Side-chain replacements in a minibinder for an archaeal PPC domain-containing protein

An arginine stands out from a strand of the target, a PPC domain-containing protein from Archaea. Near it lie tyrosines and a loop bearing glutamates, and the starting design, a 69-residue minibinder, lays its third helix across this surface. Every structure and every verdict on binding here comes from prediction, with nothing measured.

Target sequence: MLYAEQGTSFVLRLEQGDDILKTLKQFADSQKIRAAFFEGIGSLYKARLGHYDFKDTRTYKYETFDEDLEILTLSGNVSTMNQQALPHAHATLGRRDFSVIGGHLEEGSLANMVEVNLARLPGKLEKAKDSNLGLNLLQLSRKF

Starting design: SRIEELAEQAVQALMDNDDAAFQAAVKALGEEFGLTDKQTEEVALTVRGSYNHQGPDVPVEQLFERAAQ

Co-folded model of the target and the binder:
């Protein structure tokens, strides 16, 4: 992975074989990044997508796509949990036949090449488990 | 039990951000359930995803058991 610092942002280039989320976590930990949003473009040769069931199971189901995919959107944020960086990403991906798939992007999603704009925010964002939804959520203030 | 101990070790490794310990624990779990390396890798990704999204109360044994079926 390569990077350049650009004011409050970083531009990253993930190289072939880099796991998107694992690389973003490692970079964020190394730079002490505790709050950021990011977006990216590029290509994957393996994608692991997830979908959360709010109605019945309250669990994720996953599917792996072992093929070249164009990143049409990649967006997410970096927060902290248990004093470690925790990236959270969603993607839309173009297949070889130009159909589109998408969902929650998981570890196991491997770059051909990916360029990321990582925009730091001041302070920190923390996640903690919300018992109502059964998910780790950003801890934010309710209305003023 | 050995399976319960390995499951606890896997989650503790995630909490400690210790990838080597995590990989060792899930490899041993894969062996206990008779999984291939590919099956073990897939379950390991699911365990880590469950931890990241829903916290340390991960149903590790159930996830390995489903993969063995």
């Amino acid at each position: 992975m390569l990077y350049a610092e650009q004011g409050t942002s970083f531009v990253l280039r993930l190289e072939q074989g880099d796991d998107i989320l694992k690389t973003l976590k490692q970079f964020a930990d190394s730079q002490k990044i505790r709050a950021a949003f990011f977006e990216g473009i590029g290509s994957l040769y393996k994608a692991r997508l997830g979908h959360y069931d709010f109605k019945d199971t309250r669990t994720y189901k996953y599917e792996t796509f072992d093929e070249d995919l164009e990143i049409l959107t990649l967006s997410g944020n970096v927060s902290t949990m248990n004093q470690q960086a925790l990236p959270h990403a969603h993607a839309t991906l173009g297949r070889r036949d130009f159909s589109v798939i998408g969902g929650h992007l998981e570890e196991g999603s491997l770059a051909n090449m990916v360029e990321v704009n990582l925009a730091r925010l001041p302070g920190k964002l923390e996640k903690a488990k919300d018992s109502n939804l059964g998910l780790n959520l950003l801890q934010l203030s309710r209305k003023f | 039990s050995r399976i319960e101990e390995l499951a606890e070790q896997a989650v503790q490794a995630l909490m400690d951000n210790d990838d080597a310990a995590f990989q060792a624990a899930v490899k041993a779990l894969g062996e206990e359930f008779g999984l291939t390396d590919k099956q073990t890798e897939e379950v390991a990704l699911t365990v880590r995803g469950s931890y990241n999204h829903q916290g340390p109360d991960v149903p590790v044994e159930q996830l390995f058991e489903r993969a063995a079926q």

Each round makes one or two replacements in the binder and is compared with the parent sequence, the best design up to that point. Target residues are always marked as such, and all others belong to the binder.

Round 1 pairs Leu45Tyr with Arg48Tyr in the third helix. Leu45 rests against the target's Arg48, Glu107 and Gly108, while the binder's own Arg48 forms a salt bridge with target Glu107. When both are introduced, the complex is predicted to be about as tight as before, and the parent sequence stays. The tyrosines cover the same target residues. The salt bridge goes, perhaps offset by a new one between Glu42 and target Lys46.

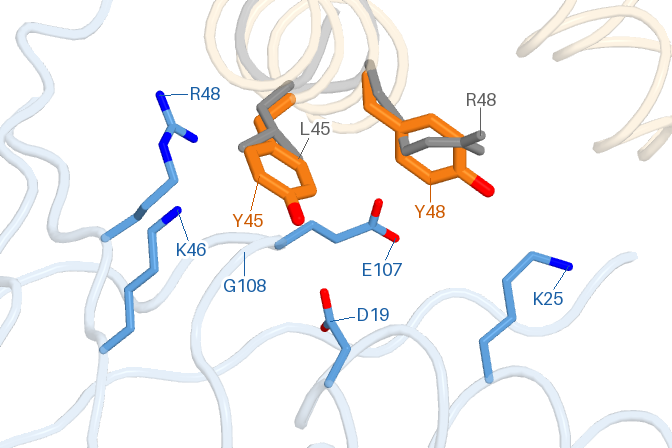
Leu45Tyr and Arg48Tyr beside target Arg48, Glu107 and Gly108, with old side chains in gray, new ones in orange and target residues in blue. These views use one predicted model apiece and draw its polar contacts as dashes; a bond that most other predictions lack is treated as absent in the text.

Round 2 makes His53Leu. Near the end of the third helix, His53 sits against the target's Tyr60, His104 and Glu106 and hydrogen bonds to the latter two. The predicted effect on binding is a probable impairment. Leucine keeps the backbone hydrogen bond to target Asn136 and still touches target Tyr60 and His104, but its side chain cannot hydrogen bond, which is the likely cost in this polar spot.

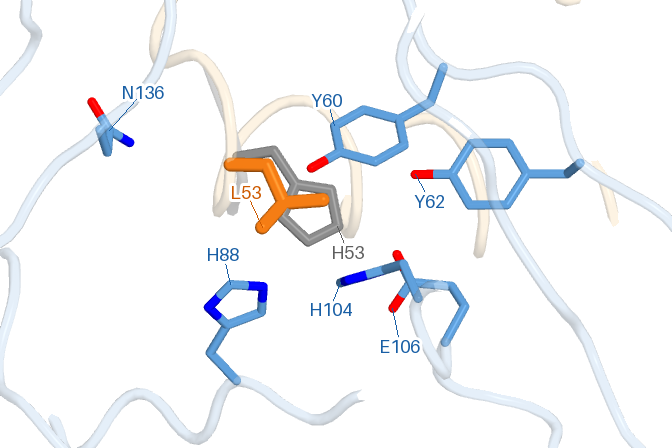
His53Leu among target Tyr60, His104, Glu106 and Asn136.

Round 3 combines Ser50Asn and Asn52His in the same helix. Ser50 only grazes target Tyr62, while Asn52 lies on target Leu86 and bonds through its backbone to target Asn136. Carrying both, the modelled complex appears less stable than that of the parent sequence. The binder cannot be placed reliably, so there are no new contacts to read, and neither replacement can be singled out.

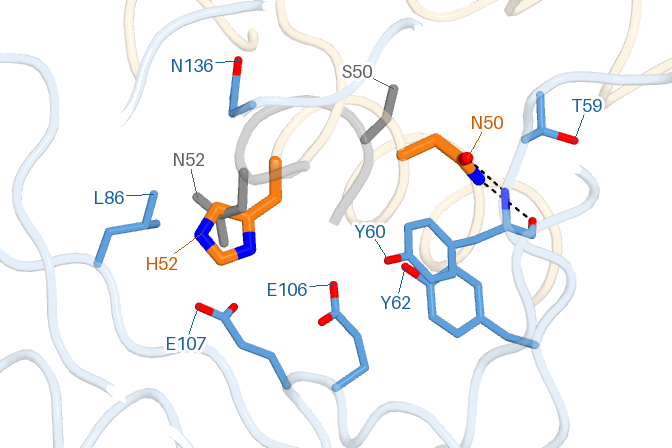
Ser50Asn and Asn52His with target Tyr62, Leu86 and Asn136.

Round 4 tries Glu42Asp, earlier in the third helix, where Glu42 makes a salt bridge with target Arg48. Per the model, the replacement probably impairs recognition of the target. No dependable arrangement of the complex emerges. Aspartate keeps the charge but is one carbon shorter, so it may reach the arginine less easily, and it is generally less suited to a helix.

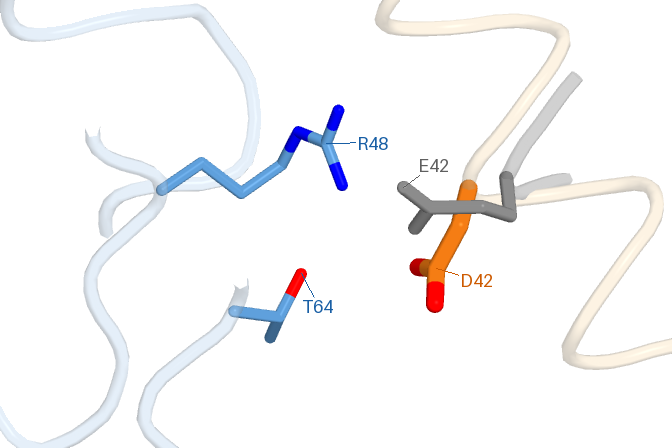
Glu42Asp with target Arg48 and Thr64.

Round 5 makes Arg48Lys in the binder, whose arginine both leans on target Glu107 and pairs with its charge. With lysine introduced, the predicted complex is tighter, and Arg48Lys enters the parent sequence. Lys48 keeps the salt bridge, but it loses the packing and comes close to the like charge of target Lys22. These contacts do not explain the gain.

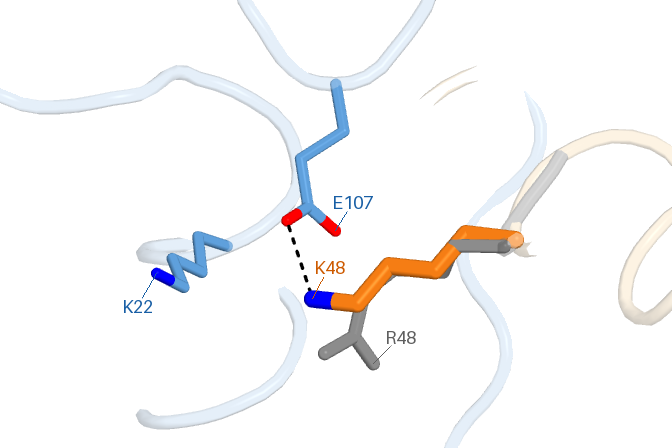
Arg48Lys with target Lys22 and Glu107.

Round 6 tries Gln54Phe at the end of the third helix. Gln54 hydrogen bonds to target Tyr52 and the backbone of target Arg58 and Gly134, and its own backbone bonds to target Lys129. For predicted binding this is probably a wash, and glutamine stays. The phenyl ring lies against the target's Tyr52, Tyr60 and Leu135, so nonpolar contact seems to make up for the lost hydrogen bonds.

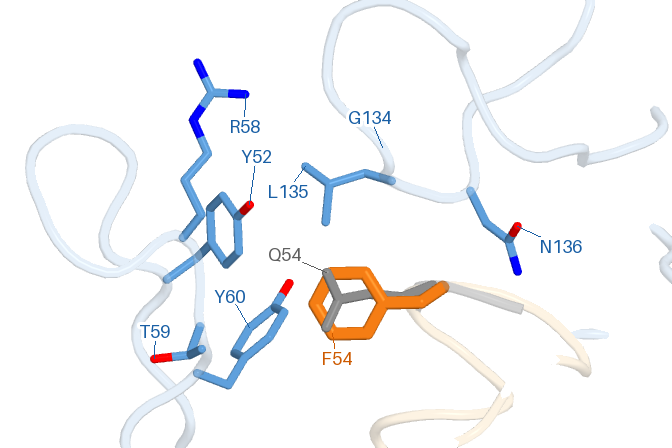
Gln54Phe among target Tyr52, Arg58, Tyr60, Gly134 and Leu135.

Round 7 makes Gly49Ser in the third helix, where the glycine scarcely reaches target Tyr62 and Glu106. Carrying serine, the modelled complex appears more stable, and the parent sequence takes up the replacement. Ser49 hydrogen bonds to the target's Arg48 and Glu106 and rests on its Tyr62. Elsewhere, Asn17 gains a hydrogen bond to target Lys25, and His53 to target Tyr60. The small hydroxyl side chain probably fills a gap lined with polar partners.

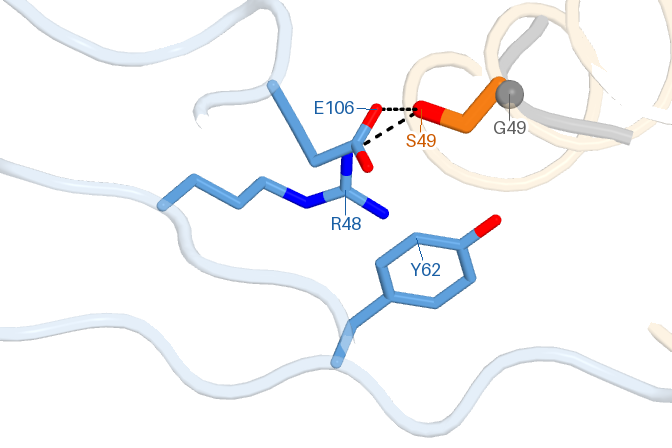
Gly49Ser with target Arg48, Tyr62 and Glu106.

Round 8 tries Gln54Met. In the current parent sequence, Gln54 touches target Tyr60 and bonds to the backbone of target Arg58 and Gly134. The model suggests that methionine probably impairs recognition. It lies against target Thr59 and Tyr60 but gives up the side-chain hydrogen bonds, and contacts elsewhere with target Lys25, Met81 and Gln84 disappear. Since phenylalanine is tolerated here, the lost glutamine bonds are unlikely to be the whole reason.

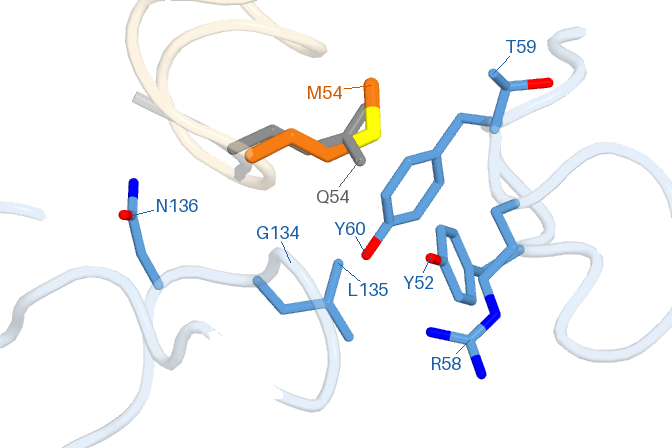
Gln54Met among target Arg58, Thr59, Tyr60 and Gly134.

Round 9 makes Leu45Lys, at the leucine that covers the target's Arg48, Glu107 and Gly108. When lysine is introduced, the complex is predicted to be far weaker. The prediction settles on no trustworthy binding position. A plausible reason is that a positive charge now sits beside the target's arginine, a problem that neither leucine nor the tyrosine of round 1 poses.

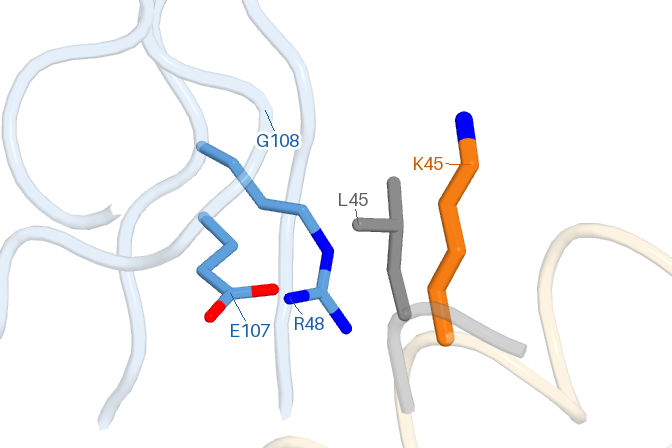
Leu45Lys with target Arg48, Glu107 and Gly108.

Round 10 tries Asn17Asp in the loop after the first helix. Asn17 hydrogen bonds to target Lys25 and touches target Gln84. The computed result is probably no real change, and asparagine stays. Asp17 forms a salt bridge with target Lys25 but also approaches target Asp29, so attraction and repulsion may cancel.

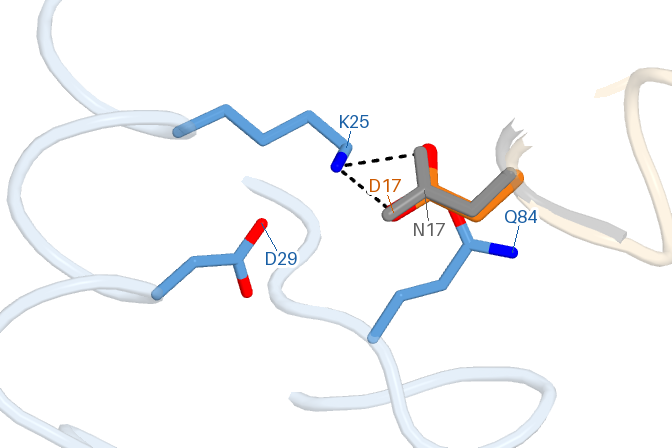
Asn17Asp with target Lys25, Asp29 and Gln84.

Round 11 combines Ser50Glu and Gln54Met. Ser50 has only glancing contact with target Tyr62, while Gln54 touches target Tyr60 and bonds to the backbone of target Arg58 and Gly134. With this pair, the modelled complex appears more stable, and both are carried forward. Glu50 lies along target Tyr62 and hydrogen bonds to it, and Met54 settles on target Leu135. Gln54Met alone is unfavorable on the same parent sequence, so the gain probably comes from the longer reach of Glu50, alone or in concert with the methionine.

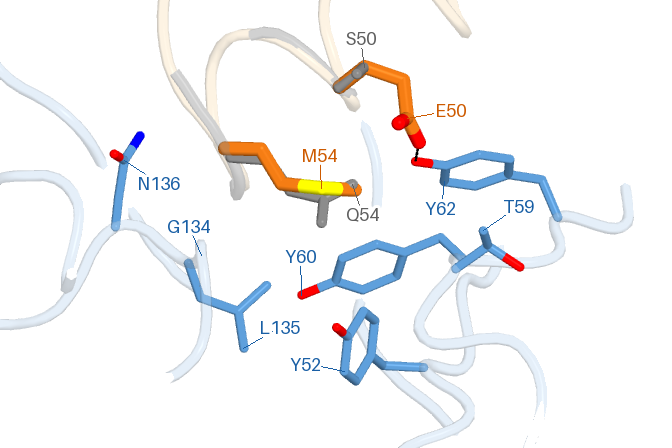
Ser50Glu and Gln54Met with target Tyr60, Tyr62, Gly134 and Leu135.

Round 12 makes Glu50Lys, reversing the charge of the residue that packs against and bonds to target Tyr62. According to the model, this probably impairs recognition. Lys50 hydrogen bonds to target Thr59 instead, and His53 loses its packing with target His104 and Glu106. Lysine cannot accept a hydrogen bond from the tyrosine hydroxyl as a carboxylate can, which may be why it turns away.

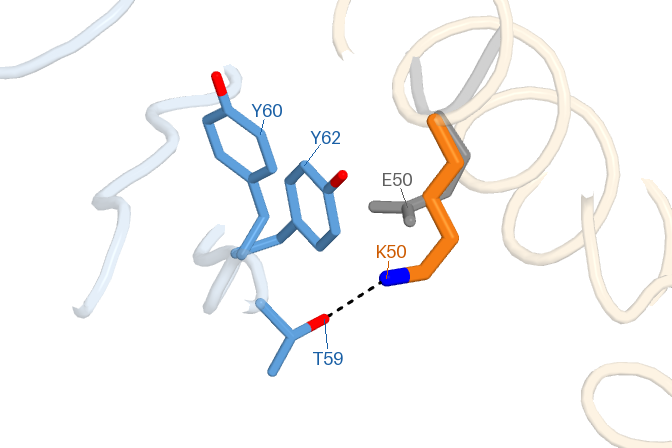
Glu50Lys with target Thr59, Tyr60 and Tyr62.

Round 13 tries Met54Tyr. Met54 touches target Leu135, and its backbone bonds to target Lys129. When tyrosine is introduced, predicted binding is much the same, and methionine stays. Tyr54 keeps both contacts, leans on target Tyr52 and bonds to the backbone of target Tyr60. Why these additions bring no clear benefit is not evident from the contacts.

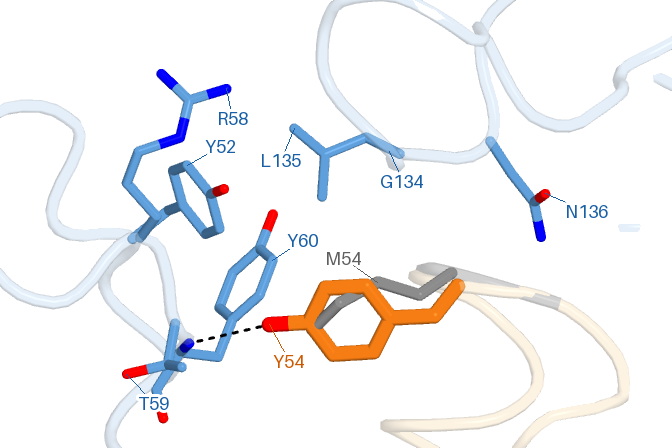
Met54Tyr among target Tyr52, Tyr60 and Leu135.

Round 14 makes Glu50Gly, again at the partner of target Tyr62. The predicted effect is a probable impairment, and a large one. Glycine hardly reaches the tyrosine, and Met54 comes off target Leu135. The missing packing and hydrogen bond are the likely cause, perhaps compounded by glycine's tendency to loosen a helix.

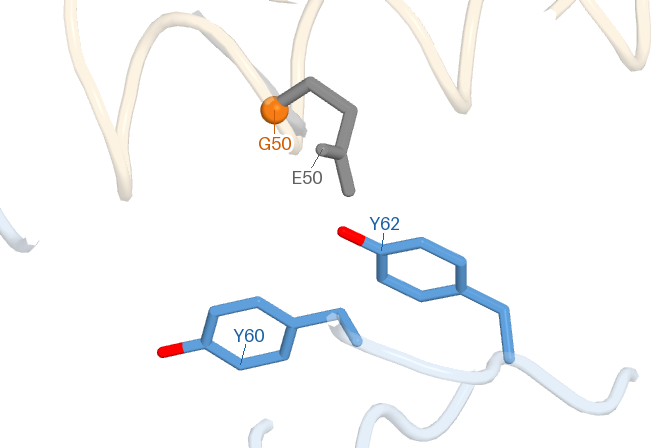
Glu50Gly with target Tyr60 and Tyr62.

Round 15 makes Ser49Gly, at the serine that bonds to the target's Arg48 and Glu106 and rests on its Tyr62. Carrying glycine, the modelled complex appears less stable than that of the parent sequence. The hydrogen bonds vanish, and Glu50 no longer packs against target Tyr62. This mirrors round 7 and suggests that the serine also helps seat its neighbor.

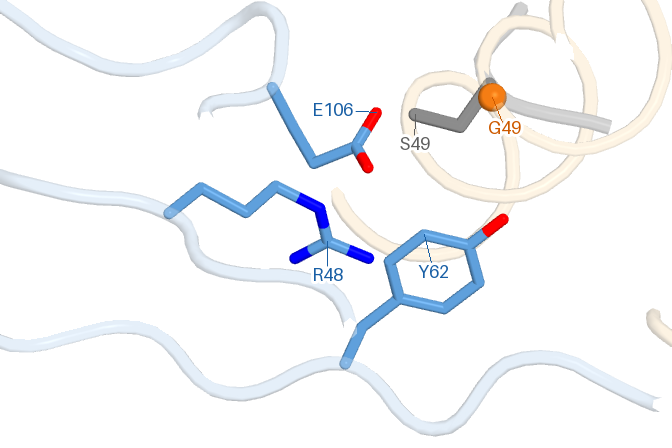
Ser49Gly with target Arg48, Tyr62 and Glu106.

Round 16 pairs Ser49Asn with Met54Tyr. Ser49 links target Arg48 and Glu106, and Met54 lies on target Leu135. Per the model, the pair probably impairs recognition. Asn49 still bonds to target Arg48 but trades the bond to target Glu106 for one to the backbone of target Glu107. Tyr54 adds aromatic contacts and loses the backbone bond to target Lys129. Since Met54Tyr alone is about neutral, suspicion falls on asparagine, which may be too bulky here.

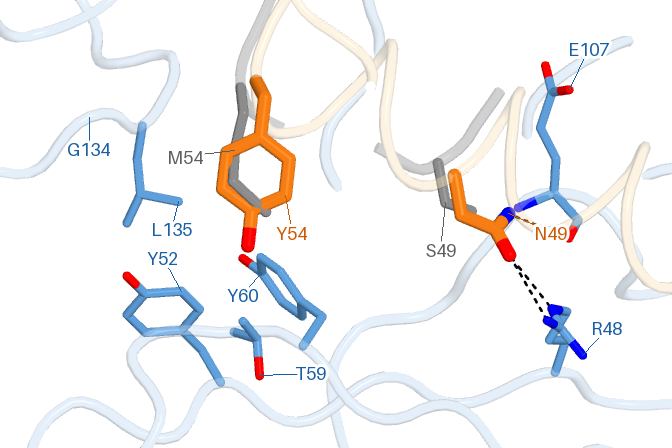
Ser49Asn and Met54Tyr with target Arg48, Tyr52, Tyr60, Glu107 and Leu135.

Round 17 combines Leu45Ile and Met54Ser. Leu45 spans the target's Arg48, Glu107 and Gly108, and Met54 meets its Leu135. When both are introduced, the predicted complex is weaker. Ile45 no longer reaches target Gly108, and Ser54 exchanges contact with target Leu135 for a hydrogen bond to the backbone of target Gly134. Reduced packing at either position could be responsible.

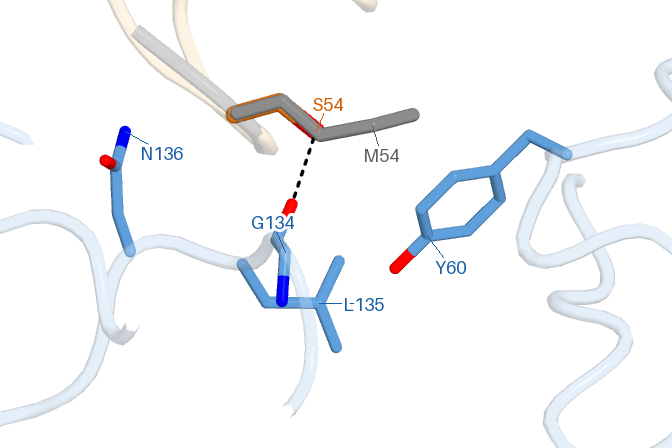
Met54Ser with target Tyr60, Gly134, Leu135 and Asn136.

Round 18 pairs Ser49Thr with Asn52Glu. Ser49 bonds to target Arg48 and Glu106, and Asn52 contacts target Leu86 and Asn136. Carrying both, the modelled complex appears far less stable. Thr49 lacks the hydrogen bond to target Glu106, and Glu52 keeps the old contacts but brings a negative charge near target Glu107. The lost bond and the repulsion may both contribute, and their shares cannot be separated.

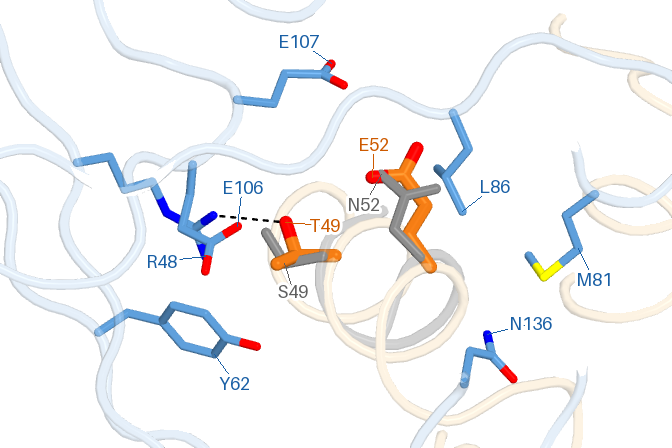
Ser49Thr and Asn52Glu with target Arg48, Tyr62, Leu86, Glu106 and Glu107.

The best design overall is the one from round 11, which carries Arg48Lys, Gly49Ser, Ser50Glu and Gln54Met. It is predicted to bind far better than the starting design, and its interface is modelled with confidence.

Final design: SRIEELAEQAVQALMDNDDAAFQAAVKALGEEFGLTDKQTEEVALTVKSEYNHMGPDVPVEQLFERAAQ

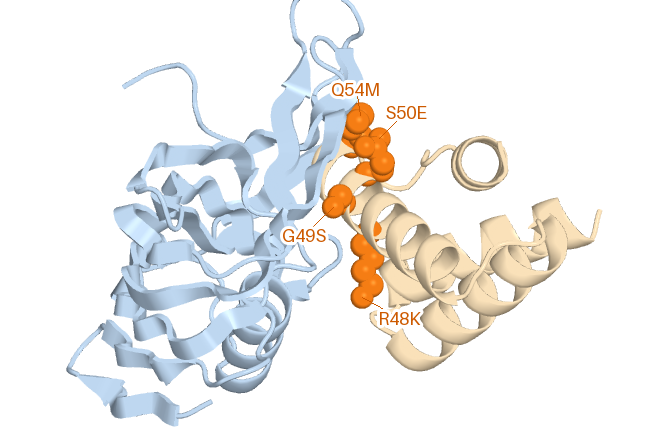
The whole final complex, with the target in pale blue, the binder in pale orange and the side chains that differ from the start as orange spheres.

The predictions favor a binder whose third helix carries the interface with closely fitted polar side chains. The best-supported choices are serine at 49 between target Arg48 and Glu106, glutamate at 50 against target Tyr62, and histidine at 53 among target Tyr60, His104 and Glu106. Around these, they favor an uncharged packing residue such as leucine at 45, lysine over arginine at 48 opposite target Glu107, and glutamate over aspartate at 42. The backbone of positions 51 to 53 bonds to target Asn136. Position 54 accepts several large side chains, with methionine's value depending on context, and position 17 takes asparagine or aspartate.

The predictions most clearly disfavor lysine at 45 or 50, glycine at 49 or 50, and leucine at 53. Side chains larger than serine at 49 and a negative charge at 52 also look best avoided, though that evidence comes only from paired replacements.